Antibody Fv variants against an HNH domain-containing protein

The target was an HNH domain-containing protein from Gammaproteobacteria: MTGPRGAPPDGAGPAPDAAGPSADTCALCGRHPVQTTRHHLIPRRTHRLKRIRRQFDRQTRLGRLLALCRPCHKQIHALIDEKTLAERYNSAAALLSHPEVARFVGWIADKPPGFVPRTRKPKR

The starting Fv, with its heavy (HC) and light (LC) chains each numbered sequentially, was: VH: EVQLVQSGAEVKKPGESLKISCKGSGYIYTPFWVGWVRQMPGKGLEWMGIIHMKKGTTRYSPSFQGQVTISADKSITTAYLQWSSLKASDTAMYYCARTPGDMTYSGFHLWGQGTLVTVSS VL: DIVMTQTPLSSPVTLGQPASISCRSSQSLRSRYGIYSLSWLQQRPGQPPRLLIYEALLRASGVPDRFSGSGAGTDFTLKISRVEAEDVGVYYCMQALQGRATFGGGTKVEIK

Modelled complex:
Amino acid sequence: MTGPRGAPPDGAGPAPDAAGPSADTCALCGRHPVQTTRHHLIPRRTHRLKRIRRQFDRQTRLGRLLALCRPCHKQIHALIDEKTLAERYNSAAALLSHPEVARFVGWIADKPPGFVPRTRKPKR
Amino acid sequence: EVQLVQSGAEVKKPGESLKISCKGSGYIYTPFWVGWVRQMPGKGLEWMGIIHMKKGTTRYSPSFQGQVTISADKSITTAYLQWSSLKASDTAMYYCARTPGDMTYSGFHLWGQGTLVTVSS
Amino acid sequence: DIVMTQTPLSSPVTLGQPASISCRSSQSLRSRYGIYSLSWLQQRPGQPPRLLIYEALLRASGVPDRFSGSGAGTDFTLKISRVEAEDVGVYYCMQALQGRATFGGGTKVEIK
């Protein structure tokens, strides 16, 4: 059985109804092939907030995900708290509109897929 | 401010070639795709195709595959739409539009002002 | 390709009253990540298109909250809660699932 970069391994489950970008492509920086993790666009801890529940039904809150490479995933959490992610940066387009996210994503997009930088927190 | 600025209106005859441009100005950090959209006089919007501004990867609508060429010059952040031989039926307004990241997740958040192409004898 | 069907073709509306525009797709617009690849565009007379709604329900920056999107699967709706004079124009739905876009035929909103 090949690793996660090759053909689907045994036990990967059915893939015939999958639509949209490849699971090995980062939804922010576009690098591929990369190992991705799933980012909840509406972080689970925010689901109790009235504004979030009013805007998004339960299945939407739980199901809206992005596949992100580890550097992009770690960096957005380092830059933006979970409440602000849920309220203002709850889409790929919204994340890419954030100046510091855009800057990081633009920079890492030119790096090889295996490149992993240190995570940087914003300075005050 | 980020803008897409298209080349000016064109008046051409059938059989002539044409290349129109869509230049990104302002500060653009992230990889992006530029799409081209046709609007014939009095008609709706038709998606023609899209290009990744760094990789040069293109995807065309089946209706436009082989009918136009989409290209880019990443050094000047410019996308192009090109005909080798214009027809009168190519008379239309042509828009470029930018989508950040993958267009599956994002709409076209930024649009050019349009380039009117008139093809007549 | 995914076919997008809009209704109505024309929507004359009294100023201050609501408008509702429907878009139906030939197949589900849900991505593998639970995001609907459905946008709504506005084109005012003589202007380029402008993004109103993306991912079926998110308002683009600067879009007034009288515009709202809803729907799932193959059926989507754009609502204007109180039509203003500046809302005259043609509205398009658009899908971009699987890296190719298609538009609905458009709905003209006009003041009667």
């Amino acid at each position: 059985m090949t690793g996660p970069r090759g053909a689907p391994p045994d036990g990967a489950g059915p893939a015939p109804d999958a639509a949209g970008p490849s699971a090995d492509t980062c939804a922010l920086c576009g690098r591929h092939p990369v190992q991705t993790t799933r980012h909840h666009l509406i972080p689970r801890r925010t689901h109790r907030l009235k504004r979030i529940r009013r805007q998004f039904d339960r299945q939407t809150r739980l199901g809206r995900l992005l596949a992100l490479c580890r550097p992009c995933h770690k960096q957005i959490h380092a830059l933006i708290d979970e409440k602000t992610l849920a309220e203002r940066y709850n889409s790929a387009a919204a994340l890419l509109s954030h100046p510091e996210v855009a800057r990081f994503v633009g920079w890492i997009a030119d790096k090889p897929p295996g490149f992993v930088p240190r995570t940087r927190k914003p300075k005050r | 401010e980020v803008q897409l600025v298209q080349s000016g209106a064109e008046v051409k005859k059938p059989g002539e070639s044409l290349k129109i441009s869509c230049k990104g100005s302002g500060y653009i950090y992230t990889p992006f795709w530029v799409g081209w959209v046709r609007q014939m006089p009095g008609k709706g919007l038709e998606w023609m195709g899209i290009i990744h501004m760094k990789k040069g990867t293109t995807r065309y609508s089946p209706s436009f595959q082989g009918q136009v060429t989409i290209s880019a010059d990443k050094s000047i952040t410019t996308a192009y739409l090109q005909w080798s031989s214009l027809k009168a039926s190519d008379t239309a307004m042509y828009y470029c539009a930018r989508t950040p990241g993958d267009m599956t997740y994002s709409g076209f958040h930024l649009w050019g002002q349009g380039t009117l192409v008139t093809v007549s004898s | 390709d995914i076919v997008m069907t809009q209704t109505p073709l024309s929507s004359p509306v009294t100023l201050g009253q609501p408008a509702s525009i429907s878009c139906r797709s030939s197949q589900s617009l849900r991505s593998r990540y639970g995001i609907y690849s459905l946008s709504w565009l506005q084109q005012r007379p003589g202007q380029p298109p402008r993004l109103l709604i993306y991912e079926a329900l998110l308002r683009a920056s600067g879009v007034p909250d009288r515009f709202s999107g809803s729907g799932a699967g193959t059926d989507f709706t754009l609502k204007i809660s109180r039509v203003e004079a500046e809302d005259v124009g043609v509205y398009y739905c658009m899908q971009a699932l699987q890296g190719r876009a298609t538009f609905g035929g458009g709905t003209k909103v006009e003041i009667k």

All structures and binding effects described here were computed predictions, not measurements.

The first variant was HC p.Pro100Gly, at a CDR-H3 proline that rested against target Ala93 and Leu96. Introduced into this binder, the change was a large setback for predicted binding. No reliable pose emerged, perhaps because glycine removed both a nonpolar ring against the target helix and a restraint on the loop. The starting design remained the incumbent.

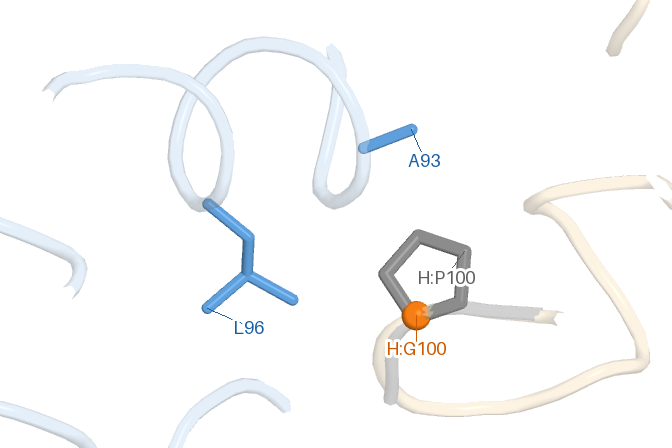
HC p.Pro100Gly laid onto the earlier pose, with the old side chain gray, the new residue orange, and target Ala93 and Leu96 blue. Throughout, dashed lines are the polar contacts of just the one model drawn; a bond that most other predictions lack is treated as absent in the text.

LC p.Arg30Thr replaced a CDR-L1 arginine that grazed target Ala19 and Gln59. With this change, predicted affinity was about preserved, and the incumbent stayed. Threonine still brushed Ala19, while LC Ile35 moved from target Leu41 to Arg64. The arginine's charge probably contributed little.

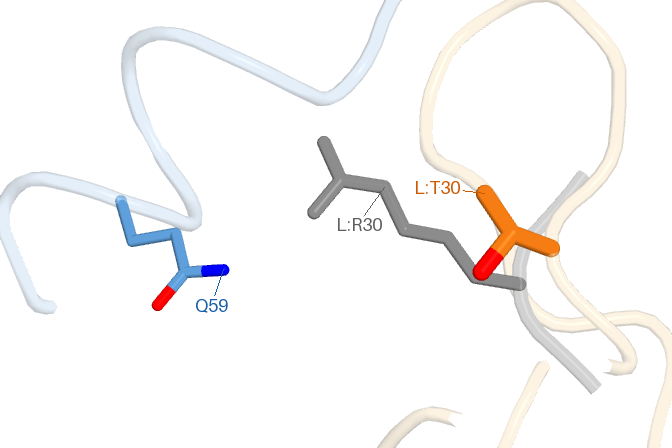
LC p.Arg30Thr, shown with target Gln59.

LC p.Tyr33Leu altered a CDR-L1 tyrosine that packed against target Leu65 and Ala67 and shared a backbone-to-backbone hydrogen bond with Leu65. The modelled association seemed to deteriorate sharply, and the change was dropped. The binder could not be placed with confidence, suggesting that a hydrophobic side chain alone could not hold this stretch against the target strand.

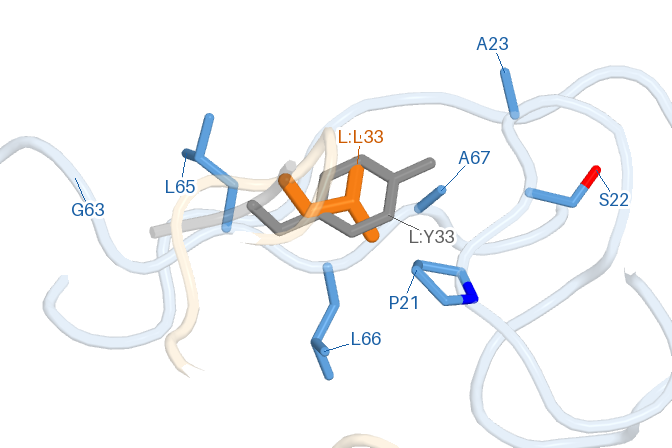
LC p.Tyr33Leu, with target residues including Gly63, Leu65 and Ala67.

LC p.Glu55Gly removed a CDR-L2 glutamate that formed a salt bridge with target Arg64. For predicted binding, the change was very harmful, and glutamate was kept. The variant had no dependable pose. Loss of the charge pair was the likely cause, though glycine's flexibility may have added to it.

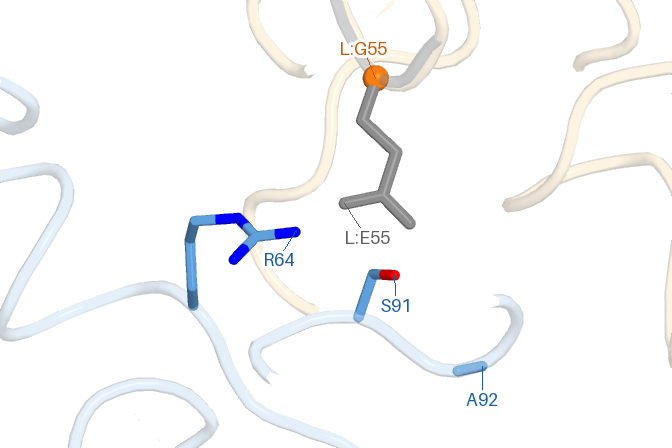
LC p.Glu55Gly laid onto the earlier pose, with target Arg64, Ser91 and Ala92.

HC p.Pro31Leu exchanged a CDR-H1 proline that lay against target Ala109. The model expected binding to rise, and this variant became the incumbent. Leucine packed against target Val105 and Gly106, although HC Tyr29 lost target Arg103 and HC Thr30 lost target Leu96 and Ala102. The longer nonpolar side chain may have covered this helical surface well enough to outweigh those losses.

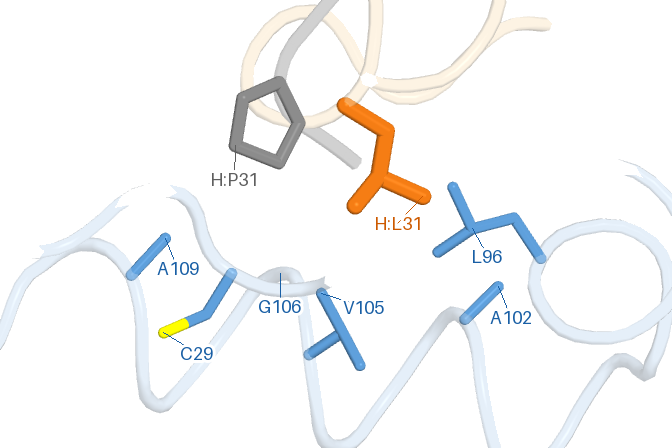
HC p.Pro31Leu, with target residues including Val105, Gly106 and Ala109.

LC p.Ser31Tyr enlarged a CDR-L1 serine in slight contact with target Ala19. Introduced into this binder, it was an improvement for predicted binding, and it joined HC Leu31 in the incumbent. Tyrosine packed against target Ala19 and Pro21. The pose shifted, taking HC Thr104 and Tyr105 off Pro21, and Tyr105 off target Leu66. An aromatic ring probably suited this nonpolar stretch of loop better than a small hydroxyl.

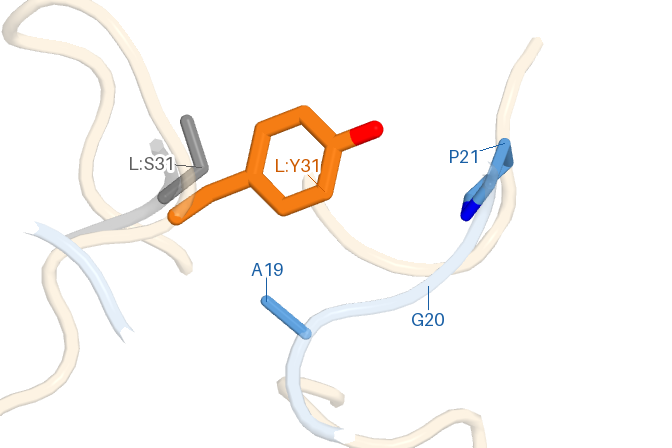
LC p.Ser31Tyr, shown with target Ala19, Gly20 and Pro21.

LC p.Arg32Ser shortened a CDR-L1 arginine that hydrogen-bonded to the backbone of target Pro21. Predicted affinity slipped, so arginine stayed. In a shifted pose, serine only skimmed target Leu65, while HC Tyr105 regained Pro21. Serine presumably lacked the reach to donate the same hydrogen bond.

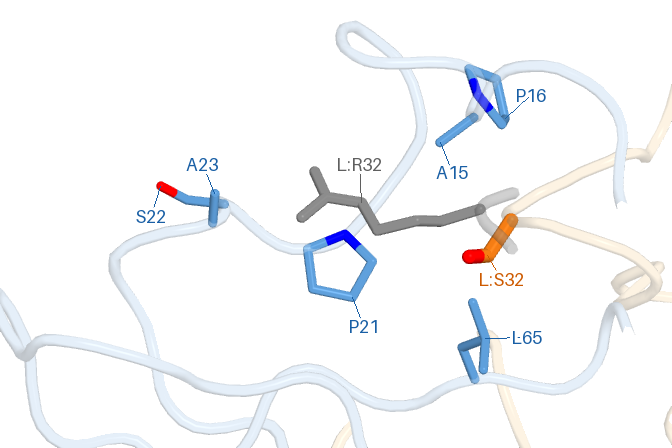
LC p.Arg32Ser, with target residues including Pro21 and Leu65.

LC p.Tyr54Ser changed a framework tyrosine that both hydrogen-bonded to and packed against target Ser91. The computed association seemed to deteriorate greatly, and the variant was set aside. Serine made no lasting target contact. The pose moved, and LC Leu58 left target Phe56, although HC Tyr105 and LC Tyr33 gained packing. A hydroxyl apparently needed the ring to carry it as far as Ser91.

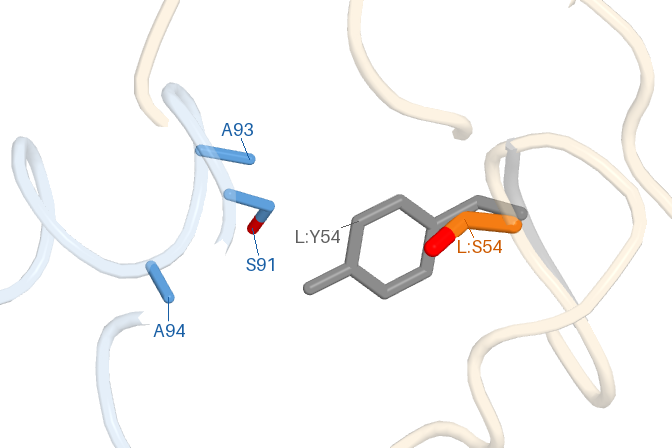
LC p.Tyr54Ser, shown with target Ser91, Ala93 and Ala94.

LC p.Ile35Tyr replaced a CDR-L1 isoleucine that lightly touched target Leu41, Arg64, Leu65 and Leu66. For modelled binding, it was very harmful and was not kept. No trustworthy pose was found. The longer, flat side chain may have fitted poorly where isoleucine had sat.

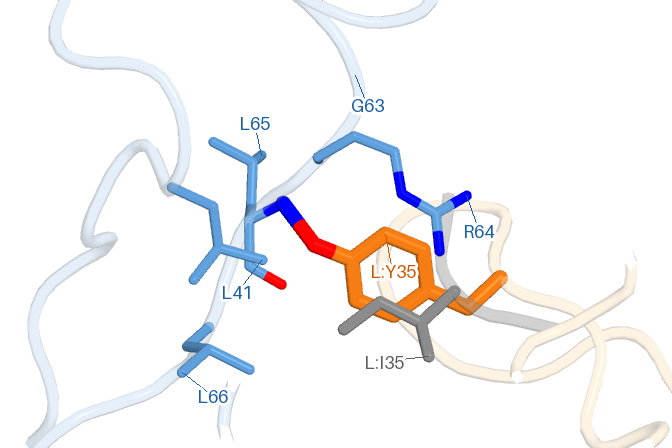
LC p.Ile35Tyr, shown with target Leu41 and Gly63 through Leu66.

LC p.Arg30Lys kept the charge of an arginine that by then only grazed target Pro14. The model expected binding to hold, and the incumbent was unchanged. Lysine found no steady partner, and LC Tyr33 lost target Arg38 as the pose shifted. As with threonine, the result suggested a tolerant, peripheral position.

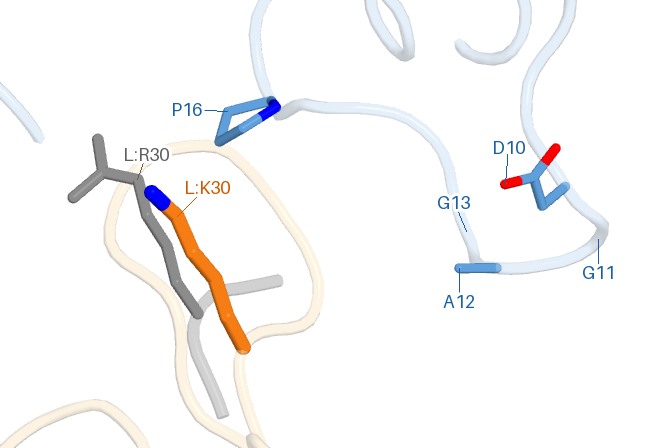
LC p.Arg30Lys, shown with target Asp10 through Gly13 and Pro16.

LC p.Ile35Val trimmed a methyl group from the isoleucine that brushed target Leu41 and Arg64 through Leu66. Introduced into this binder, it was a major setback for predicted binding, and isoleucine stayed. Again there was no reliable pose. Such light contacts did not explain so large an effect, though isoleucine's exact shape may have supported the loop.

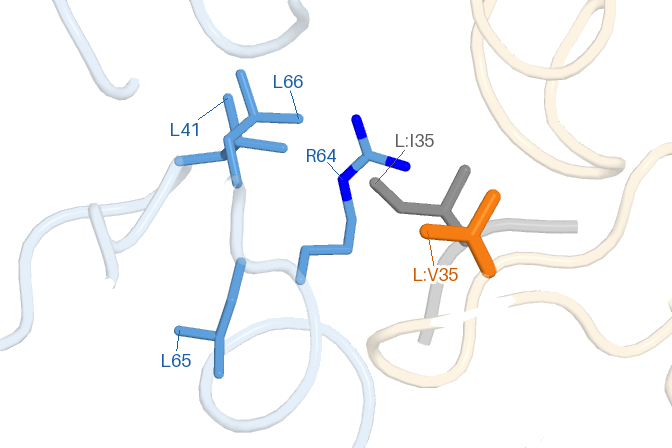
LC p.Ile35Val laid onto the earlier pose, with target Leu41, Arg64, Leu65 and Leu66.

LC p.Tyr33Phe took the hydroxyl from a tyrosine that now packed against target Arg38 and Leu65 and retained its backbone hydrogen bond to Leu65. Predicted affinity fell steeply, and the change was dropped. Phenylalanine still met Leu65 in a shifted pose, but the hydrogen bond and Arg38 contact were gone. With the leucine result, this suggested that the whole phenol group helped position the loop.

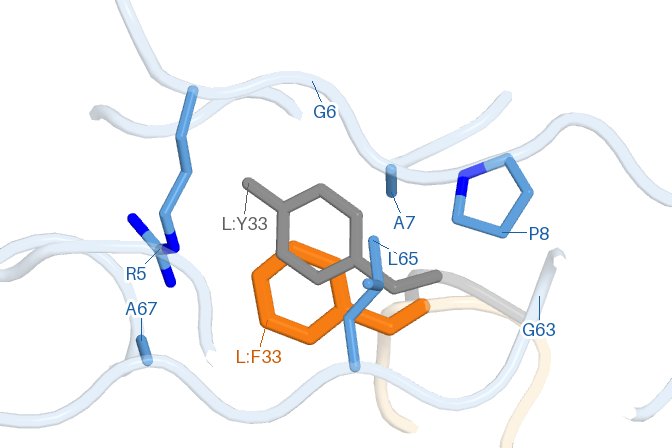
LC p.Tyr33Phe, with target residues including Gly63, Leu65 and Ala67.

LC p.Arg32Glu reversed the charge of the arginine bonded to the backbone of target Pro21. The modelled association seemed to deteriorate, leaving the incumbent in place. The pose shifted, and glutamate made only glancing contact with target Pro21, Leu65 and Ala67. Like the serine variant, it probably suffered from losing a long hydrogen-bond donor.

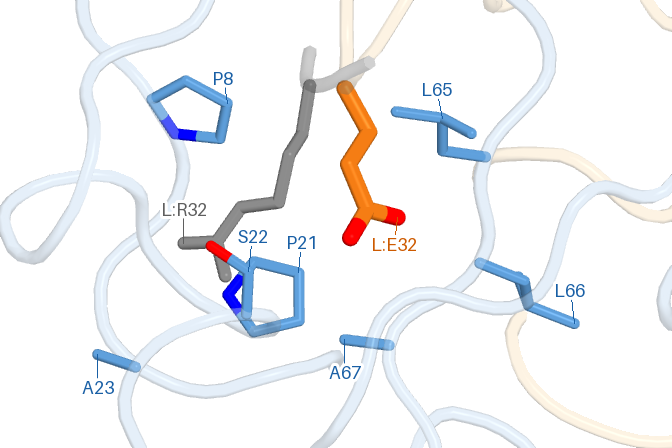
LC p.Arg32Glu, with target residues including Pro21, Leu65 and Ala67.

LC p.Ile35Trp put an indole where isoleucine loosely met target Leu41 and Arg64 through Leu66. For predicted binding, it was very harmful and was discarded. Tryptophan hydrogen-bonded to the backbone of target Gly63 and packed against Arg64, and HC Thr104 and Tyr105 gained contacts, but the shifted pose parted LC Leu58 from target Phe56. These contacts did not readily explain the loss; once more, the loop may have depended on isoleucine's shape.

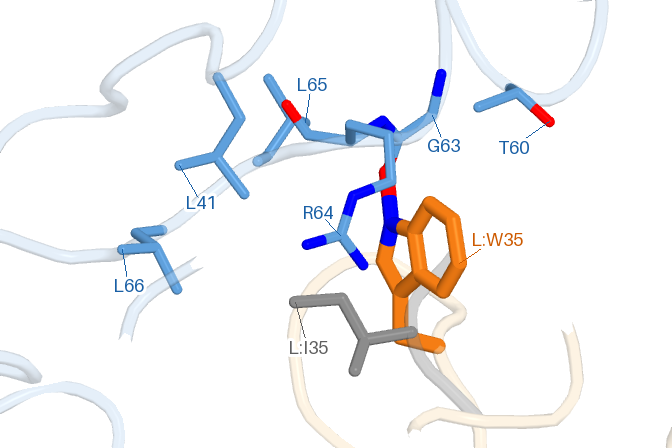
LC p.Ile35Trp, with target residues including Leu41, Gly63 and Arg64.

LC p.Tyr54Leu replaced the framework tyrosine packed against and hydrogen-bonded to target Ser91. The model expected binding to fall a long way, so tyrosine was retained. Leucine scarcely reached target Ser91 and Ala93. In the altered pose LC Leu58 lost target Phe56, while HC Tyr105 gained packing and LC Arg30 formed a salt bridge with target Asp10. Taken with serine, this suggested a need for ring and hydroxyl together.

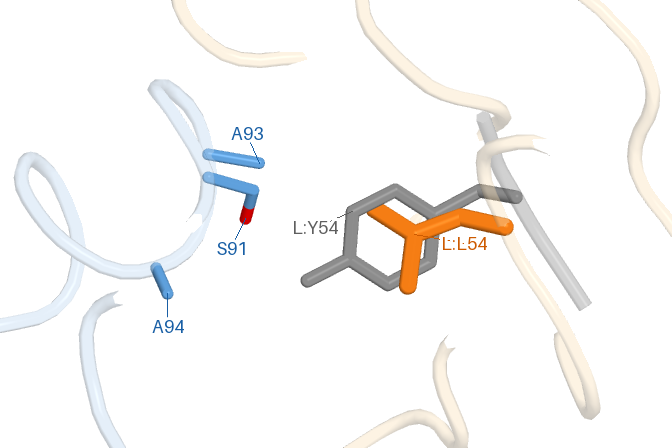
LC p.Tyr54Leu, shown with target Ser91, Ala93 and Ala94.

LC p.Tyr36Lys changed a CDR-L1 tyrosine with no persistent target contact. Introduced into this binder, it was neutral for predicted binding and was not carried forward. Lysine also lacked a partner. The pose shifted, bringing HC Tyr105 onto target Leu66 and LC Tyr54 onto target Ala93, and taking LC Tyr33 off target Arg38. This side chain probably lay outside the working interface.

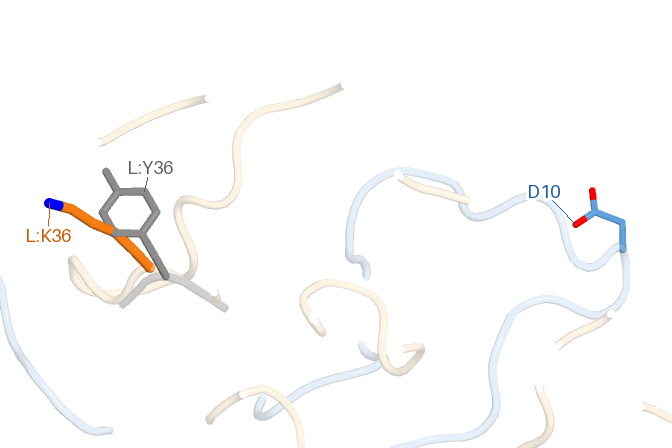
LC p.Tyr36Lys, shown with target Asp10.

HC p.Asp102Pro replaced a CDR-H3 aspartate that just reached target Pro21. Predicted affinity climbed greatly, and the variant became the incumbent. In a shifted pose, proline packed against target Leu28 and Gly30, and HC Leu31 gained target Ala109. Proline likely offered this uncharged loop a nonpolar surface in place of a carboxylate that was costly to bury, and may also have stiffened CDR-H3.

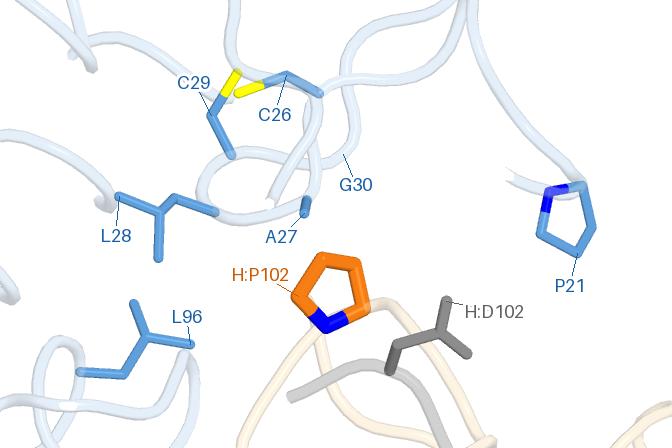
HC p.Asp102Pro, with target residues including Pro21, Leu28 and Gly30.

The best design overall carried HC p.Pro31Leu + HC p.Asp102Pro + LC p.Ser31Tyr. It was predicted to bind far better than the start, with a confidently modelled interface.

Its sequence was: VH: EVQLVQSGAEVKKPGESLKISCKGSGYIYTLFWVGWVRQMPGKGLEWMGIIHMKKGTTRYSPSFQGQVTISADKSITTAYLQWSSLKASDTAMYYCARTPGPMTYSGFHLWGQGTLVTVSS VL: DIVMTQTPLSSPVTLGQPASISCRSSQSLRYRYGIYSLSWLQQRPGQPPRLLIYEALLRASGVPDRFSGSGAGTDFTLKISRVEAEDVGVYYCMQALQGRATFGGGTKVEIK

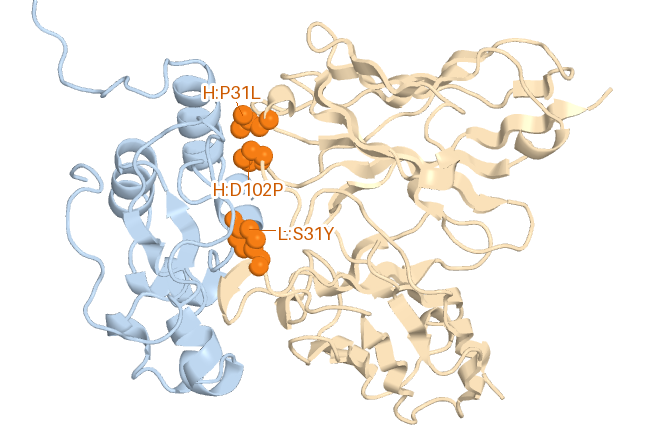
The final complex, with the target pale blue, the binder pale orange and side chains differing from the start as orange spheres.

On the HC, the predictions favored nonpolar side chains: Leu31 against target Cys29 and Ala109, Pro100 against target Ala93, and Pro102 against target Leu28 and Gly30. The final model also paired HC Lys54 with target Asp110, although no variant tested that salt bridge.

On the LC, they favored an aromatic Tyr31 against target Pro21, an acidic Glu55 opposite target Arg64, and the ring and hydroxyl of Tyr54 at target Ser91 and Ala93. They also preferred a long hydrogen-bond donor at LC Arg32, which finally reached the backbone of target Ala18. LC Tyr33 and Ile35, ending against target Gly63 and Arg64 respectively, accepted none of the replacements tried, whereas LC positions 30 and 36 were tolerant.

The predictions disfavored glycine at HC 100 or LC 55, short or acidic residues at LC 32, smaller side chains at LC 54, and even conservative changes at LC 33 and 35, however slight the isoleucine's contacts had looked.